# Swapping residues in a nanobody against a bacterial DNA methyltransferase

The target is a bacterial methylated-DNA--[protein]-cysteine S-methyltransferase, or possibly one domain of it. Proteins of this family repair DNA by moving an alkyl group from a damaged base onto one of their own cysteines.

Target sequence: MTEKPEKRNFFQDVYEVVEQIPAGRVTSYGAIASYLGSKGSARMVGWALIASHPAIKIPAHRVVNRIGMLTGSQHFDSPNAMQERLEQEGVKVENNQVVDFQKLFWDPAKELL

Starting nanobody (VHH) sequence: EVQLVESGGGVVQPGGSLRLSCAASGFTISTYTMYWYRQAAGIERELIASIFWGGDTYYVDSVKGRFTISRDNSENTMYLQMNSLRAEDTGLYYCARVRTGGTIRTYKSLEDLYYWGQGTLVTVSS

This is the structural model for those sequences.
């Protein structure tokens, strides 16, 4: 019997939430962590997304920090990749920050219930 | 034109070490996230390590602590130092970079997402 580490199960939960974020919307690392019952684990959500691979086809580009900054961009395929993916979905980005962040914010605690 | 050429594969005994190289041309290696994949017989290619354009690294659990990814920007080359090799590490090792101008959602398969090298064979046997 193979026992999975706690981090591996949490990573899968993160991926399942991220897959539900609609195109044109964004959420935050902290909102995902709160939804999964892991308060204070926004950093772990970030690590789960770093561990994801593009072939898994999750929209990691739709996850930003609590003020709409593209802090995860350094872990995409190239410096512009995260912004380009958001802009292709109609999400405007200026100075590494989502424009109208509060309007575009998708809270999994509200949307997935 | 973007080209990736892997080298350094060979036959080693369990517990041995190898260093793989991925020589890049047609782009500056430090401006892209670079990946190492491996493919065992009968299995799809699997990601094993990444070096992000910003310099951070990622390893899957099965190689963490044994493999080290790095790059030498002056030689435009990425490396994979493989220590404590095991039989299950046997396979064809590829380096990869995302295709120019594409997003992950415009490609239908893993082979279409990246530029790939030809692969270098690593065989771990006694």
């Amino acid at each position: 019997m193979t026992e999975k580490p706690e981090k591996r199960n949490f990573f899968q939960d993160v991926y399942e939430v991220v897959e539900q974020i609609p195109a044109g919307r964004v959420t935050s690392y902290g909102a995902i962590a709160s939804y999964l019952g892991s308060k204070g684990s926004a950093r772990m959500v970030g690590w789960a997304l770093i561990a994801s691979h593009p072939a898994i086809k999750i929209p990691a580009h739709r996850v930003v920090n609590r003020i709409g900054m593209l802090t995860g961009s350094q872990h995409f395929d190239s410096p512009n990749a995260m912004q380009e993916r958001l802009e292709q979905e109609g999400v405007k980005v200026e100075n590494n920050q989502v424009v109208d962040f509060q309007k575009l914010f998708w809270d999994p605690a509200k949307e997935l219930l | 034109e973007v080209q990736l050429v892997e080298s350094g594969g060979g036959v080693v005994q369990p517990g041995g070490s190898l260093r793989l190289s991925c020589a890049a041309s047609g782009f500056t290696i430090s401006t892209y996230t670079m990946y190492w994949y491996r493919q065992a017989a009968g299995i799809e290619r699997e990601l094993i390590a990444s070096i992000f354009w910003g310099g951070d690294t990622y390893y899957v659990d099965s190689v963490k602590g044994r493999f080290t990814i790095s790059r030498d920007n002056s030689e435009n080359t990425m490396y994979l130092q493989m220590n404590s090799l095991r039989a299950e590490d046997t396979g064809l090792y590829y380096c990869a970079r995302v295709r120019t101008g594409g997003t992950i959602r415009t490609y239908k398969s893993l082979e279409d997402l990246y530029y790939w090298g030809q692969g270098t064979l690593v065989t771990v046997s006694s």

The site centres on two stretches of the target: I50 to K57, where a helix gives way to a loop, and the loop from S73 to P79. Numbering is sequential along each chain and follows no antibody scheme.

All structures and binding effects described here are computed, and none has been measured. Each mutant is made from, and compared with, the best design so far, called the template. Swaps are always in the nanobody.

## F52T

F52, in CDR2, rests against target I50 and H75. Swapping it for threonine is predicted to weaken binding greatly. The mutant has no reliable pose, probably because a short, polar side chain cannot cover the surface that the ring does.

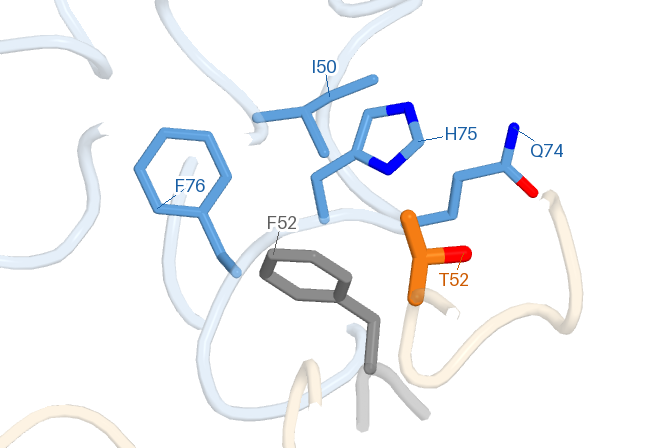
F52T, with the old side chain in gray, the new one in orange, and target I50, Q74, H75 and F76 in blue. In every panel, a dashed line is a polar contact in that particular model; the discussion ignores those that don't recur across predictions.

## Y107P

Y107, in CDR3, only grazes target K57. Proline here is predicted to weaken binding sharply, leaving the nanobody's placement uncertain. So slight a contact hardly explains the loss. Proline restricts the backbone and removes a large ring, so it may disturb the shape of CDR3.

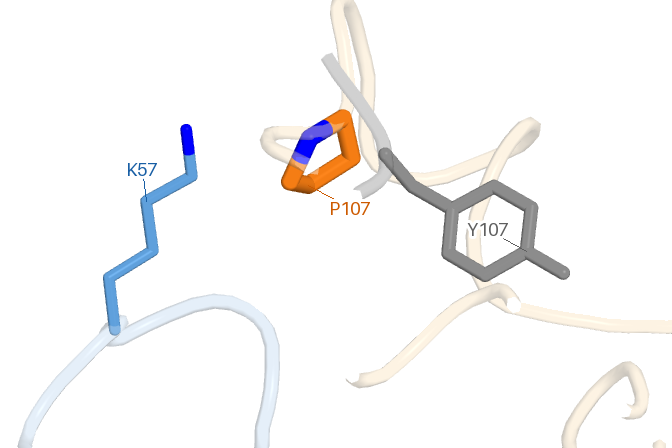
Y107P laid onto the template's pose, beside target K57.

## T33Y

T33, in CDR1, hydrogen-bonds to the backbone of target F76. It also lies against target D77, and their backbones share a hydrogen bond. With tyrosine, predicted binding is far weaker and no convincing complex emerges. The ring is probably too large for a position so close to the target loop.

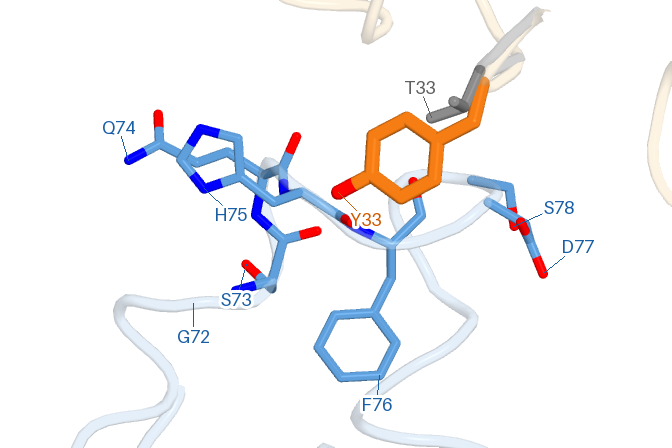
T33Y overlaid on the template's pose, with target G72 through S78.

## W53Y

W53, in CDR2, lies against target S73, Q74, S78 and P79 and hydrogen-bonds to the target backbone at S73, F76 and S78. The swap to tyrosine is predicted to weaken binding severely, and the pose becomes unreliable. Although aromatic, tyrosine likely reproduces neither the breadth of the indole nor its hydrogen-bonding geometry.

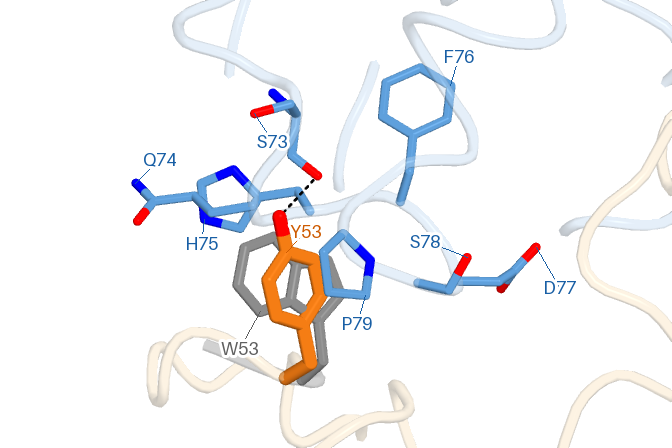
W53Y beside the target loop from S73 to P79.

## T33F and L113F

Phenylalanine replaces both T33, next to target F76 and D77, and L113 in CDR3, which touches target A55. The pair is predicted to weaken binding greatly and yields no dependable pose. The two effects cannot be separated, though crowding at position 33 would agree with the tyrosine result.

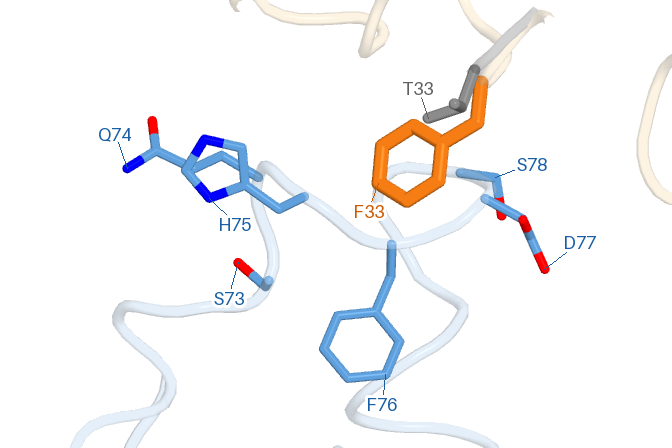
T33F placed on the template's pose, with target S73 through S78.

## I104E and R105G

In CDR3, I104 leans on target R85, while R105 has no lasting contact with the target. Swapping them for glutamate and glycine is predicted to strengthen binding, and this mutant becomes the template.

Neither new residue holds a steady contact, so contacts do not explain the gain. A more negative charge or a more flexible loop might help, but neither swap can be credited alone.

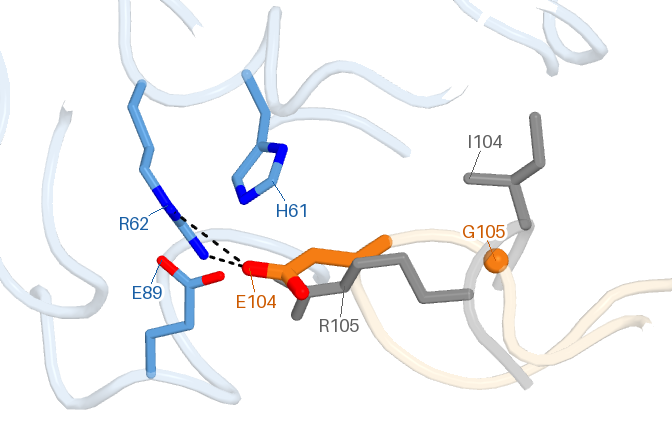
I104E and R105G, with the previous nanobody laid onto the new pose near target H61, R62 and E89.

## F52L

Leucine takes the place of F52, still against target I50 and H75. Predicted binding falls steeply, and the mutant cannot be placed with confidence. Taken with threonine, this suggests that hydrophobicity is not enough and that the flat ring matters.

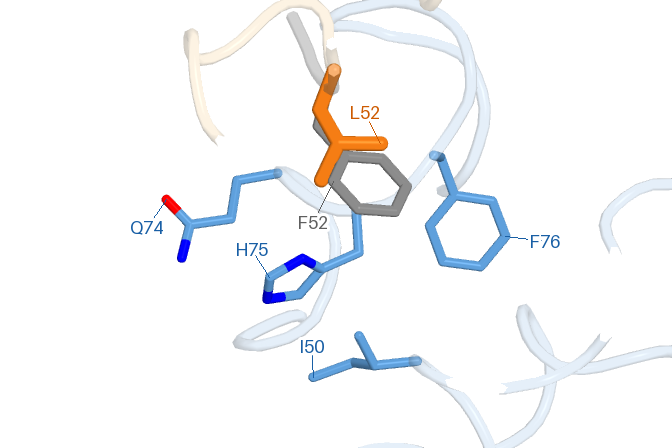
F52L among target I50, Q74, H75 and F76.

## Y58G

Y58, in CDR2, covers target A51 in the template. Glycine is predicted to weaken binding, though less drastically than the swaps at position 52. No trustworthy pose remains. Losing the ring probably uncovers the target helix, and glycine may also loosen the nanobody's backbone.

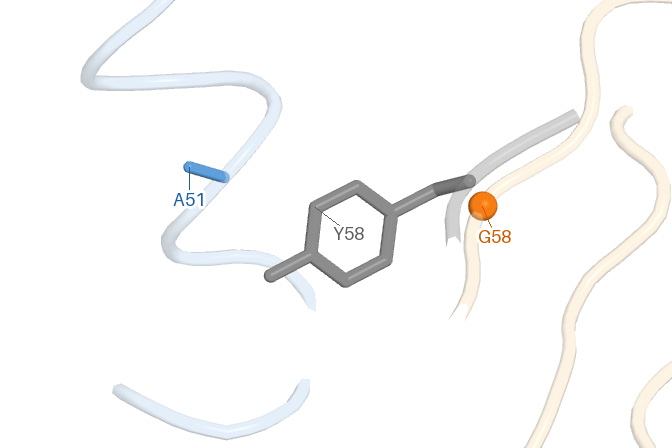
Y58G next to target A51.

## Y35A

Y35, in CDR1, touches target P54 and hydrogen-bonds to target D77. Trimming it to alanine is predicted to weaken binding greatly, with no well-defined complex. Tyrosine likely matters because it links both stretches of the site, which a methyl group cannot do.

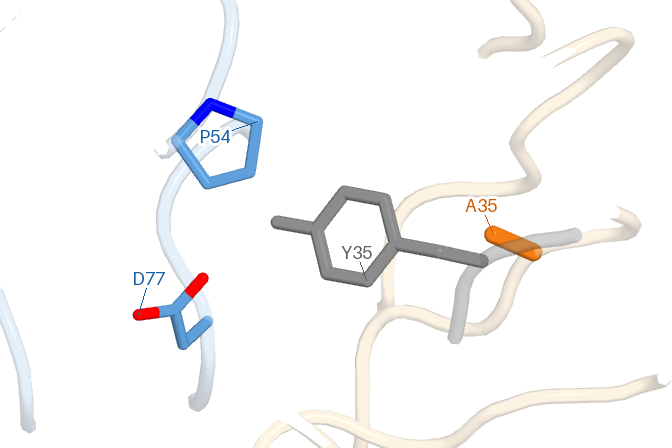
Y35A with target P54 and D77.

## T33S

This swap removes a methyl group from T33, which sits against target F76 and D77. It is predicted to strengthen binding and is carried forward with I104E and R105G.

S33 keeps both hydrogen bonds and the contact with target D77. Elsewhere, nanobody D61 gains a salt bridge to target K7. Serine may fit a tight space more easily while retaining the hydroxyl, consistent with the poor showing of large rings here.

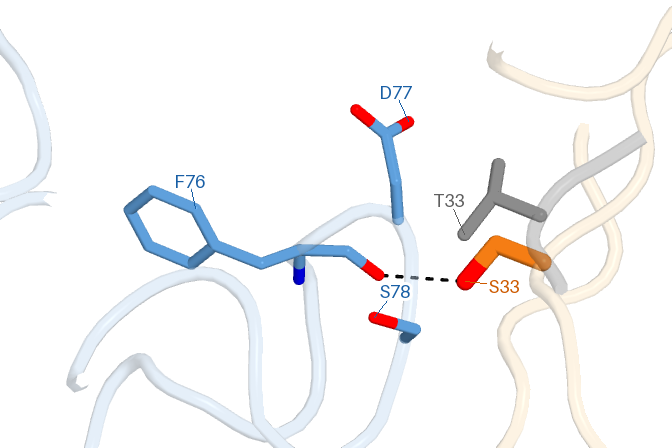
T33S beside target F76, D77 and S78.

## F52Q

Glutamine now replaces the F52 ring that contacts target I50 and H75. Modelled binding is much weaker, and no clear pose is found. A flexible amide appears to be no substitute either: all three replacements point to a need for phenylalanine's broad, nonpolar face.

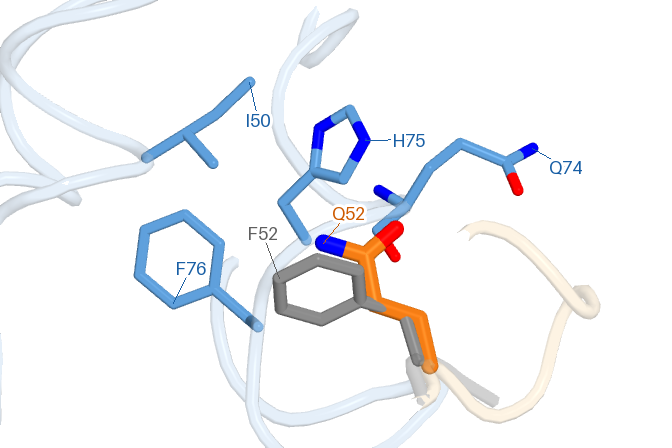
F52Q superposed on the template's pose, with target I50, Q74, H75 and F76.

## T31S and L113F

T31, in CDR1, brushes target S78 and P79, while L113 now rests on target P54. Swapping them for serine and phenylalanine is predicted to weaken binding.

S31 remains marginal, near target D77, S78 and P79. F113 contacts target P54 and A55, and nanobody Y35 picks up a contact with P54, but the bridge from nanobody D61 to target K7 disappears. Added packing evidently need not improve a design, though which swap is responsible is unclear.

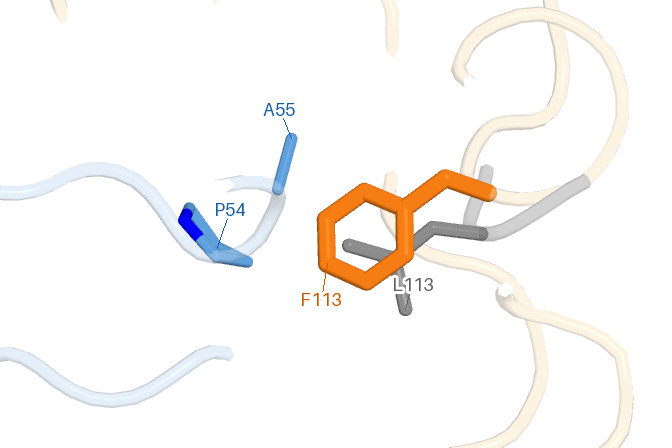
L113F against target P54 and A55.

## L113R

L113, on target P54, is swapped alone for arginine. This is predicted to strengthen binding, and R113 joins the template.

R113 hydrogen-bonds to target H53 and forms a salt bridge with target D77. Nanobody Y107 also gains a backbone hydrogen bond to target K57, while nanobody D61 loses its bridge to target K7. Arginine's length and positive charge probably let it pair with the acidic side chain while engaging the other stretch of the site, which leucine and phenylalanine cannot do.

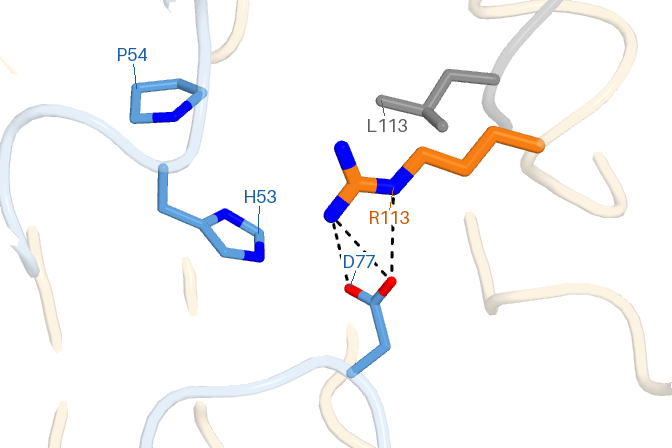
L113R with target H53, P54 and D77.

## Y114H

Y114, in CDR3, makes only glancing contact with target D77. Histidine here is predicted to weaken binding greatly. H114 settles against target P54, and the salt bridge between nanobody R113 and target D77 is lost. The tyrosine may therefore act indirectly, holding its neighbour in position.

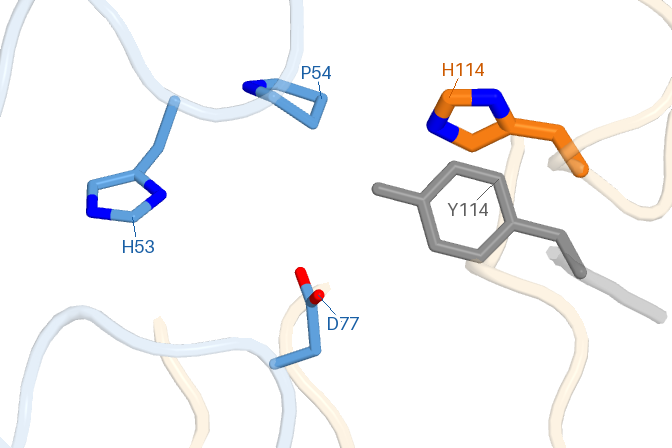
Y114H near target H53, P54 and D77.

## T31R and L110I

T31 just reaches target P79, and L110, in CDR3, has no persistent target contact. Swapping them for arginine and isoleucine leaves predicted binding essentially unchanged, so the template stays. R31 still only skims P79 and I110 finds no steady partner, suggesting that both positions are peripheral.

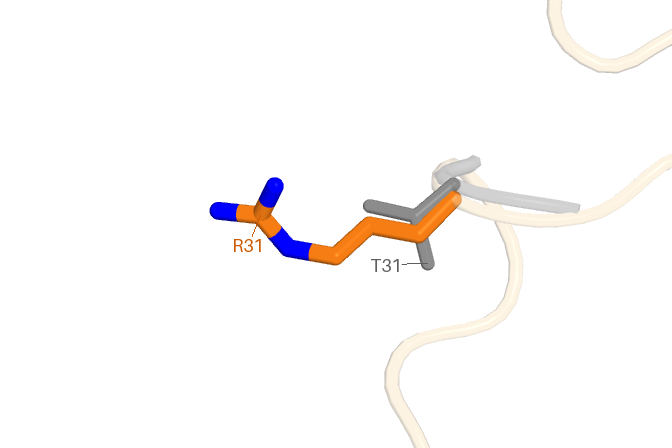
T31R, with no target residue close enough to be drawn.

## W53S and G102H

W53 spans target S73, Q74, S78 and P79, hydrogen-bonding to the backbone at S73 and S78. G102, in CDR3, lightly touches target Q88. Swapping them for serine and histidine is predicted to weaken binding severely and leaves no credible pose. Loss of the indole is the likelier cause, given W53Y, but replacing a loop glycine may contribute.

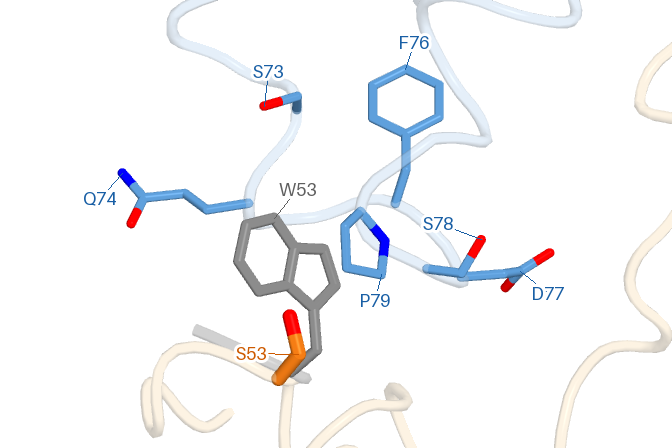
W53S laid onto the template's pose, with target S73, Q74 and F76 through P79.

## The resulting design: T33S, I104E, R105G and L113R

The best design carries these four swaps. It is predicted to bind far more strongly than the starting nanobody, although its modelled interface is only moderately confident.

Final sequence: EVQLVESGGGVVQPGGSLRLSCAASGFTISTYSMYWYRQAAGIERELIASIFWGGDTYYVDSVKGRFTISRDNSENTMYLQMNSLRAEDTGLYYCARVRTGGTEGTYKSLEDRYYWGQGTLVTVSS

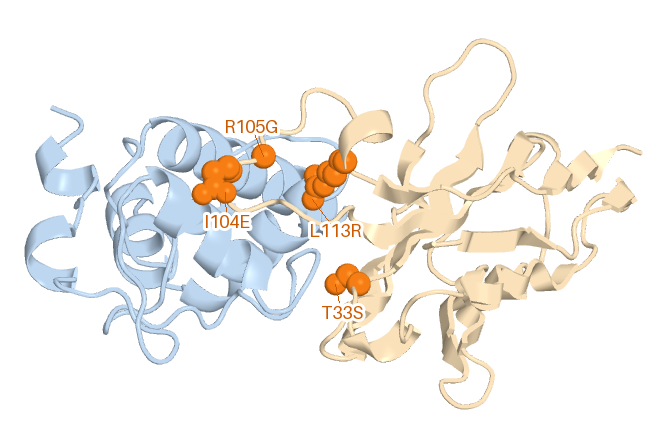
The whole complex, with the target in pale blue, the nanobody in pale orange, and side chains that differ from the start as orange spheres.

## What this target wants from a binder

The predictions favor aromatic side chains in CDR2: phenylalanine at 52 against target I50 and H75, tryptophan at 53 along the target's S73 to P79 loop, and tyrosine at 58 over target I50 and A51. Nanobody D56 adds a hydrogen bond to target H75, though no swap tests it.

Around target D77, they favor polar partners: a small hydroxyl-bearing serine at 33, tyrosine at 35 and a positively charged arginine at 113. The latter two also hydrogen-bond to target H53.

In CDR3, the predictions favor keeping Y107 and Y114, whose value may lie in shaping the loop, and taking E104 and G105 as a pair. They argue against bulky rings at 33, smaller replacements for the interface aromatics, proline at 107 and histidine at 114. Even a residue that hardly meets the target may be costly to swap.